The target is an anti-sigma factor antagonist from Candidatus Paracaedibacteraceae, or possibly one domain of it, and the binder is an 88-residue minibinder. Every structure here is computed, and each effect comes from comparing modelled interfaces, not from measurement.

Target sequence: MNYTCKTVGDAVIIDIKGRLTFADYSQFRELTELFTENKSRECQLNLNDLEFIDSAGLGMLLIARDKMRMQDGEVTLRGAHGQVKKMLDLGHFSSLFRVE

Starting binder: MDERRAAEQAREMLSAYERFFEFAFDVLGSSDESDELIEFLFDLIDEMIEQSEELGREARNNAEAQAAIAEFQRAVRRFRRRLEAFLQ

Predicted starting complex, target first:
């Protein structure tokens, strides 16, 4: 995967591109450390350019949620489409995340 | 791959999936059965096992990693058994 990260007010905004799979765990873990170190109250994951997610990728989103909840924050998932949206819908992720 | 990272990966993934599966089983138990959710969960379980086996191969010489992966696999088998109960 490729990503960009910026801070806007009290939110960390992350654009994720390509595929989020088993091979991306180390890179994704580094990304979660960015928003936990900043003690942000909101993390926005923009999935507009994410084309594919597998079970490990879903697990990574769940890890991000757990880490944000430990600091009283939220994870918002934005712009999911295609296969990614189907996976989130099938897993009822709108009950676990703020989905836009 | 750092073999010590494999232990951390197995533990973090297990912790997240334990919470997710508890949520998923609550959905299945508190509403009309959803064949789509059940099928999704079986597919997820299969992928989780495959990925844990790959992680085990990458960390074959690290005892801590092997123990964490085995714990992950035992938990996934418990998720499968519980899910199978929804099929009767």

The starting design lays two helices against a mostly helical face of the target. On the binder's first helix, E8 and E12 form salt bridges with target R29, Q9 touches target Y25, and R19 pairs with target D66. Binder M13, A16 and Y17 cover the stretch from target S55 to I63, while binder F20 and F23 meet a hydrophobic patch that includes target L62, F93 and L96.

On the second helix, binder L37 touches target H92, and binder F40 rests against target L58, M87, L90 and G91. Binder L44, E47 and Q51 gather around target S55. Each mutant is made from the running best, initially this design, and compared with it. Replacements always refer to binder residues.

What happens with Y17→D, F20→L and L44→Q together?

Result: The mutant is strongly disfavored by the calculation, and no reliable pose emerges. In the starting design, Y17 hydrogen-bonds to the target backbone at S55 and G59, F20 sits in the hydrophobic patch, and L44 touches target S55. Losing so much nonpolar surface may be the trouble, but no single replacement can be blamed.

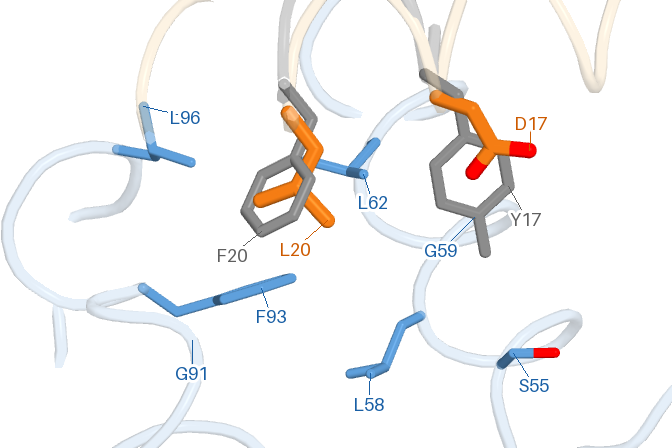
F20→L and Y17→D near target S55, G59, L62 and F93, with old side chains gray, new ones orange and target residues blue. In every panel, a dashed line is a polar contact in that particular model; some don't hold up in repeat predictions, and the text doesn't count them.

How does the binder fare with F20→L, L37→F and L44→Q?

Result: Predicted binding is much weaker. The pose shifts, taking residue 20 from target L62, F93 and L96 to S55 and L58, and residue 37 from target H92 to L90. Binder Q44 gains a hydrogen bond to target S55, but binder E8 loses its salt bridge with target R29.

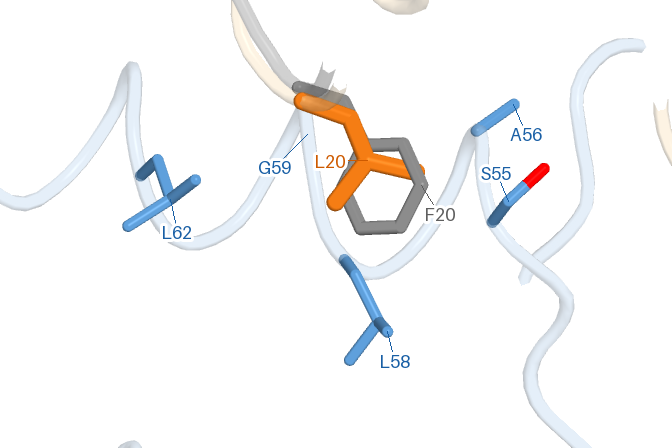
F20→L with target S55, L58 and L62.

What do A16→P, F20→K and E36→V do?

Result: They are predicted to be highly deleterious, and the model cannot place the binder with confidence. E36 only grazes target L90 to begin with, whereas A16 lies against target L62 and I63. Proline tends to break a helix, and lysine brings a charge to F20's hydrophobic site, so either could contribute.

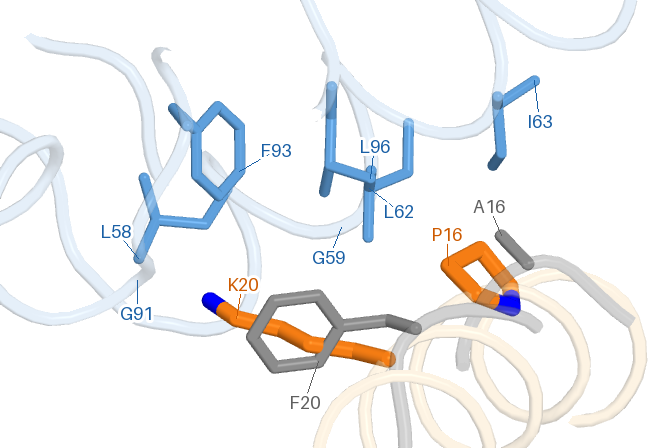
F20→K and A16→P with target L62, I63, F93 and L96.

What is the effect of M13→A alone?

Result: Predicted affinity is far lower, with no dependable pose. Methionine reaches across target A56, G59 and I63. The small residues at A56 and G59 probably leave a hollow that a long nonpolar group can fill and alanine cannot.

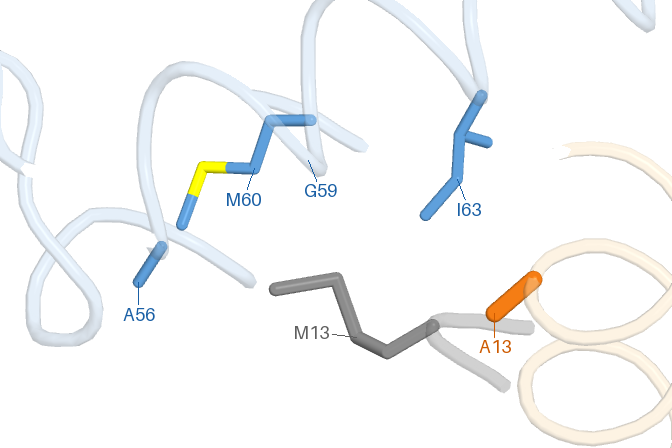
M13→A with target A56, G59, M60 and I63.

How does Q9→E change things?

Result: Predicted binding is sharply reduced. Residue 9 leaves target Y25 for a salt bridge with target R29. Meanwhile, binder M13 loses target G59 and I63, and binder A16 loses target L62. The new charge pair seems to come at the cost of close packing further along the helix.

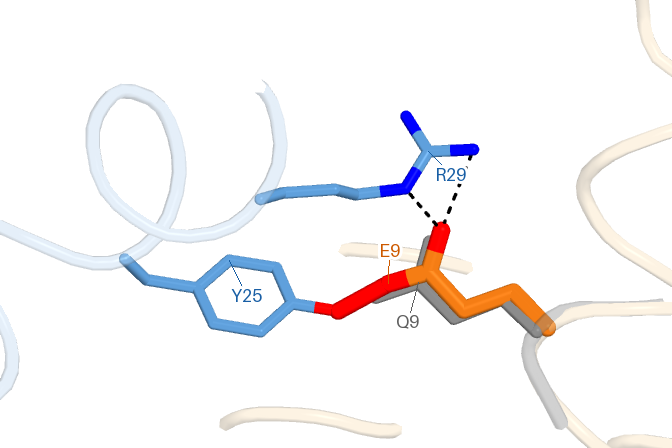
Q9→E with target Y25 and R29.

What about E36→W, F40→L and Q51→T, all on the second helix?

Result: The calculation heavily disfavors the set and finds no convincing pose. The mutant gives up the aromatic ring lying against target L58, M87 and L90, and the glutamine that hydrogen-bonds to target D54, S55 and A56. Shorter side chains may fall short of both sites, though the bulky tryptophan could also matter.

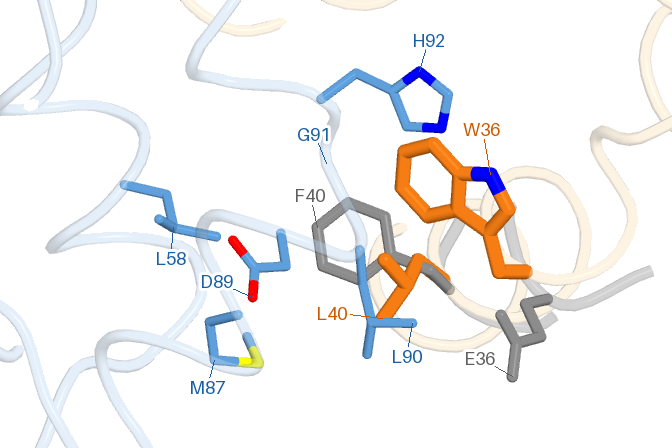
F40→L and E36→W with target L58, M87, L90 and G91.

How do Y17→D, F23→H and S34→D work together?

Result: Predicted binding is improved, and this mutant becomes the running best. The pose shifts, with binder D17 hydrogen-bonding to target S55 and the backbone of A56. Binder H23 keeps a ring against target L96, meets L62 and hydrogen-bonds to the backbone of G91. In the binder's loop, where serine had no steady partner, D34 hydrogen-bonds to target H92.

Binder M13 now meets target F22, and binder A16 meets target Y25. The gain belongs to the three replacements jointly, and it shows that Y17→D, also present in the first mutant, can be accommodated in a suitable setting.

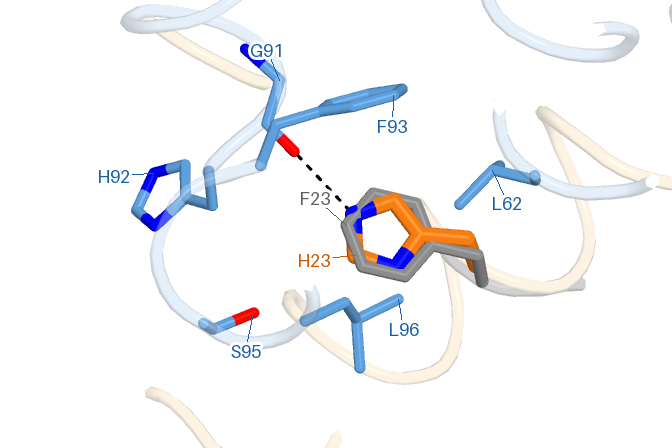
F23→H with target L62, G91, H92 and L96.

What does F20→L do by itself on this running best?

Result: Predicted binding is weaker. Leucine touches the same target residues as phenylalanine, L58, L62 and F93, so the contacts alone do not explain the drop. The broader ring may simply fill the space better.

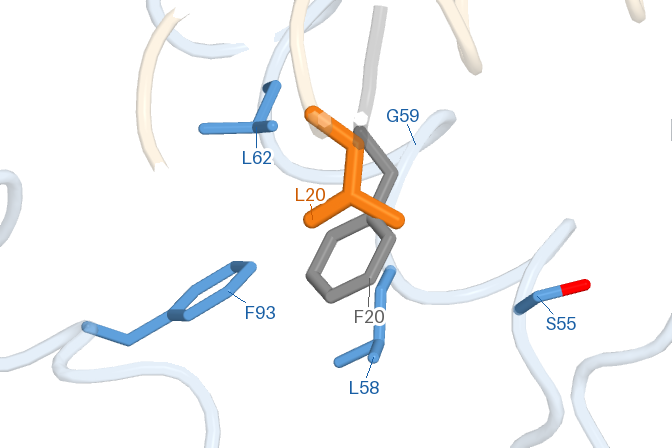
F20→L with target L58, L62 and F93.

And what follows from A16→L?

Result: Predicted affinity is higher, so L16 is carried forward in the running best. Alanine touches target Y25, A56 and G59, whereas leucine keeps Y25 and A56 and extends to F22 and M60. Binder D17 loses its hydrogen bonds to target S55 and A56, which suggests that filling this hydrophobic site is worth more than those bonds.

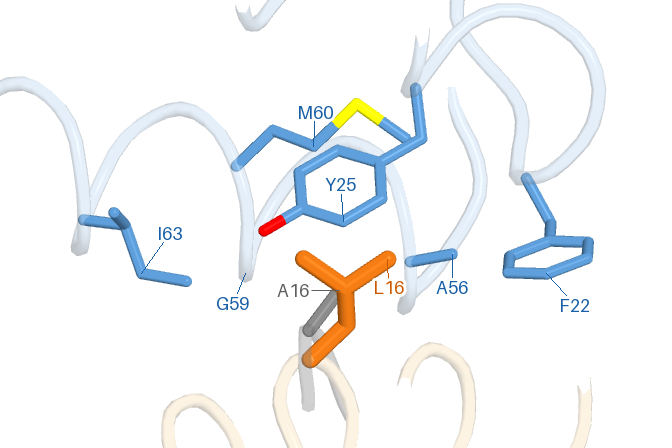
A16→L with target F22, Y25, A56 and M60.

How does the running best respond to Q9→E, E12→L and L16→G?

Result: Predicted binding is greatly reduced. Residue 9 still touches target F22, but residue 12 loses both F22 and its salt bridge with target R29. Glycine at 16 only skims the site that leucine filled. Binder D17 regains its hydrogen bonds, evidently without making up the loss.

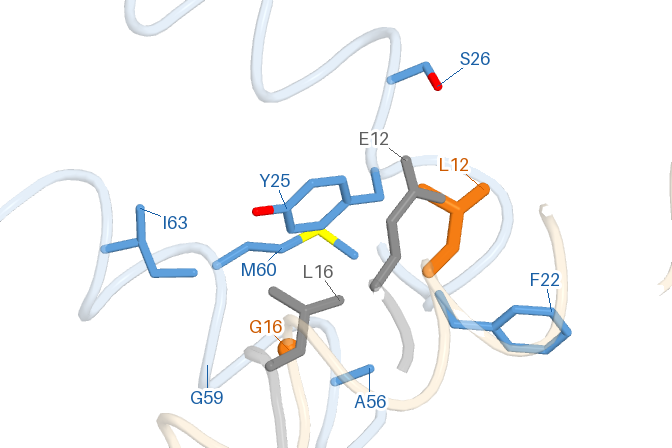
L16→G and E12→L with target F22, Y25, A56 and M60.

What if L16→G comes with E8→Q and L44→M?

Result: This combination is predicted to be very deleterious. Residue 8 has no steady partner before or after, and methionine at 44 adds target M87 to its contact with S55. Residue 16, however, loses target F22, Y25 and M60, making the vacated site a likely contributor.

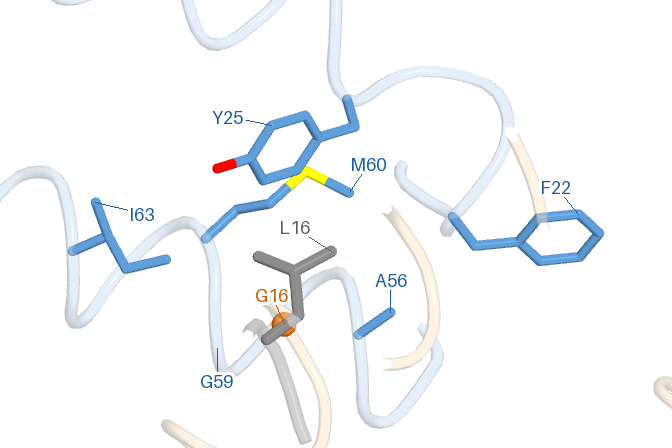
L16→G with target F22, Y25, G59 and M60.

What does L16→G do alone?

Result: Predicted affinity is lower. Glycine merely brushes target S55, A56 and G59, and binder E12 slips off target F22, although binder D17 recovers its hydrogen bonds. This isolates the value of leucine, probably a mix of buried nonpolar surface and a steadier helix. The larger losses in the previous two mutants suggest that their other replacements add to the cost.

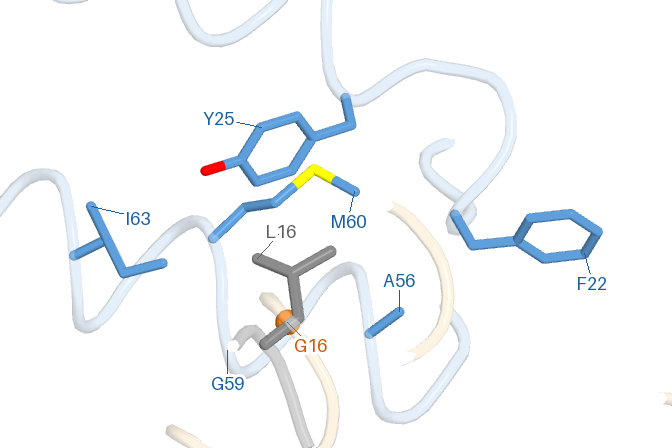
L16→G alone, with target F22, Y25, A56 and M60.

Where do Q9→E, F20→L and D34→E lead?

Result: They lead to much weaker predicted binding. Residue 9 leaves target F22, and the longer acid at 34 loses the hydrogen bond to target H92. Leucine at 20 adds target G59, L62 and F93 to the S55 and L58 that phenylalanine touches in this design, so more neighbors need not mean a better fit.

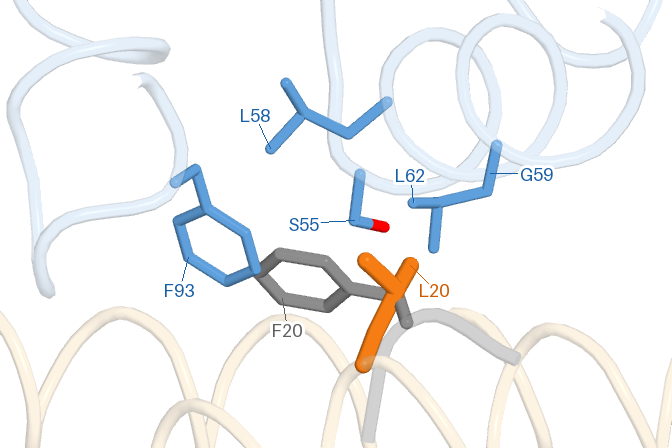
F20→L with target S55, L58, L62 and F93.

What does Q9→E do by itself in the present design?

Result: Predicted binding is essentially unchanged, and the running best keeps Q9. Glutamate lies against target F22 just as glutamine does. The same replacement was costly in the starting design, where it paired with target R29, so its effect appears to depend on the pose.

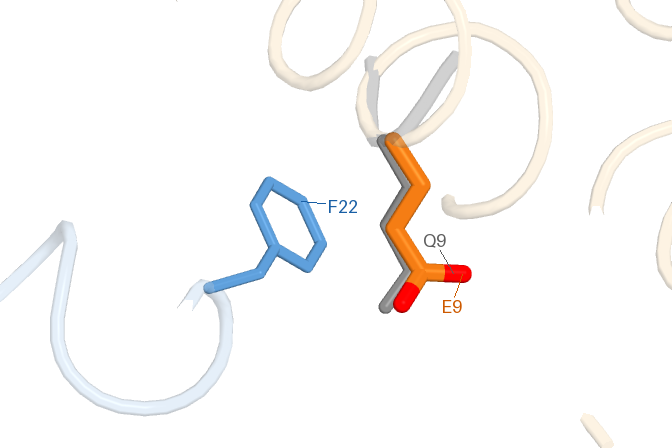
Q9→E with target F22.

How do Q9→N, L16→A and E36→I fare?

Result: The calculation strongly disfavors them. The shorter asparagine at 9 no longer holds target F22, while isoleucine at 36 touches target L90 as glutamate did. Alanine at 16 gives up target F22 and M60, undoing the earlier gain, which probably explains part of the drop.

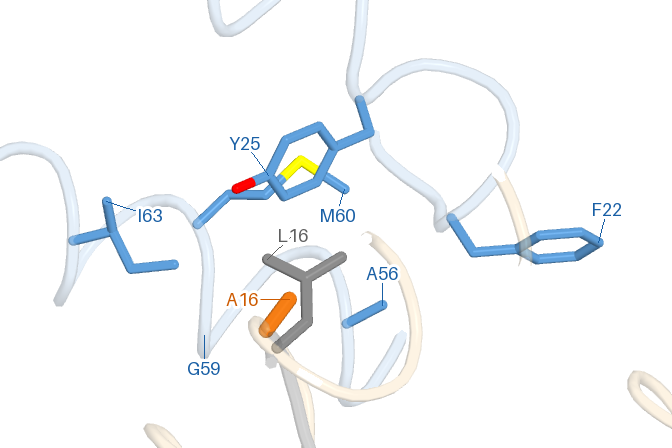
L16→A with target F22, Y25, A56 and M60.

What is the effect of Q51→D?

Result: It is predicted to be neutral and is not carried forward. Although Q51 hydrogen-bonds to the target in the starting design, it has no steady contact in the running best, and neither does aspartate.

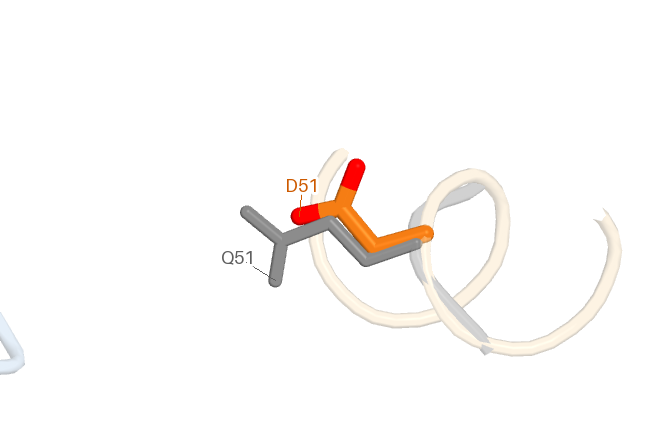
Q51→D, with no target residue close enough to be drawn.

What comes of E12→K, H23→V and F40→L?

Result: Predicted binding is far weaker, and no trustworthy pose is found. Lysine puts a positive charge where glutamate paired with target R29. Valine cannot make histidine's side-chain hydrogen bond to the backbone of target G91, and leucine removes the ring that rests on target M87 and L90. Any of these could contribute.

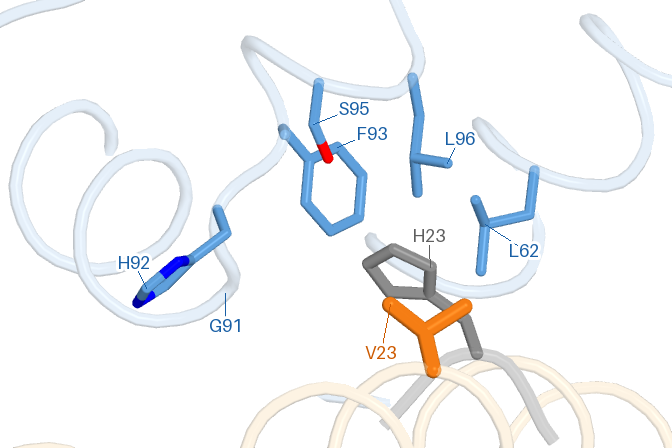
H23→V with target L62, G91, F93 and L96.

How does D17→N compare?

Result: Predicted affinity is about the same, so D17 stays. Aspartate only grazes target S55 and A56 in this design, while asparagine makes a hydrogen bond to S55. Neither that bond nor the removal of the charge seems to matter much.

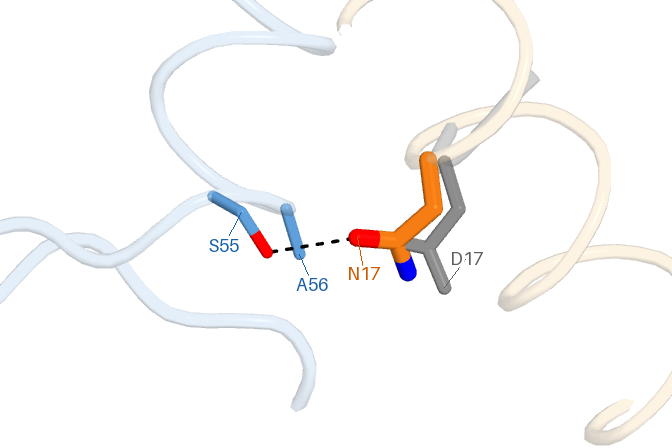
D17→N with target S55 and A56.

What happens with M13→W, D17→M and H23→I?

Result: The mutant is heavily disfavored by the calculation, which leaves its placement uncertain. In the running best, M13 touches target F22, D17 makes little contact, and H23 lies against target L62, F93 and L96 while bonding to G91. Isoleucine offers neither a ring nor that bond, and the larger residues at 13 and 17 may crowd the interface, but their effects cannot be separated.

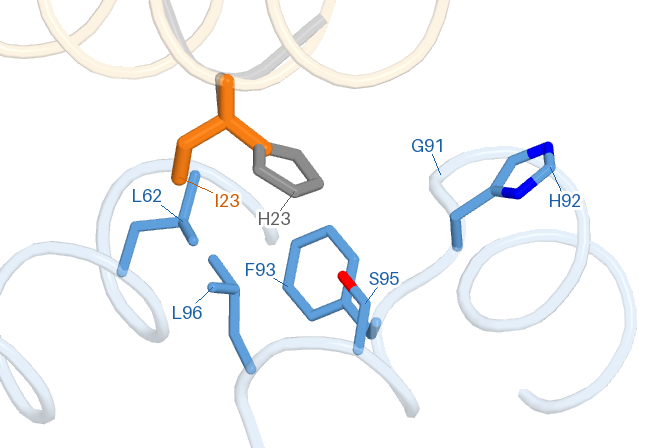
H23→I with target L62, G91, F93 and L96.

The best design overall carries A16→L, Y17→D, F23→H and S34→D. Its predicted binding is far stronger than that of the starting design, and its interface is modelled with confidence.

Final binder: MDERRAAEQAREMLSLDERFFEHAFDVLGSSDEDDELIEFLFDLIDEMIEQSEELGREARNNAEAQAAIAEFQRAVRRFRRRLEAFLQ

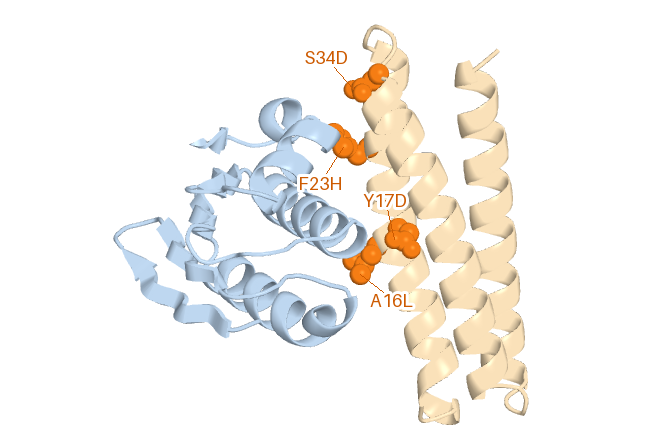
The whole final complex, with the target pale blue, the binder pale orange and the side chains that differ from the start as orange spheres.

The predictions favor a binder that fills the target's hydrophobic sites with well-fitting side chains. The clearest cases are leucine at binder 16, against target F22, Y25, A56 and M60, and phenylalanine rather than leucine at binder 20, beside target L58. Methionine at binder 13 is preferred to alanine, at least in the starting pose.

Around these, the favored design has H23 against target L62, F93 and L96 and bonded to G91, D34 bonded to target H92, F40 on target M87 and L90, and E12 paired with target R29. These four positions were changed only in combinations, so their individual worth is less certain. In the final pose, binder 9 and 51 each tolerate an acid, and binder 17 accepts aspartate or asparagine. The predictions argue against shrinking the central nonpolar side chains, and against trading close packing for an extra hydrogen bond or salt bridge.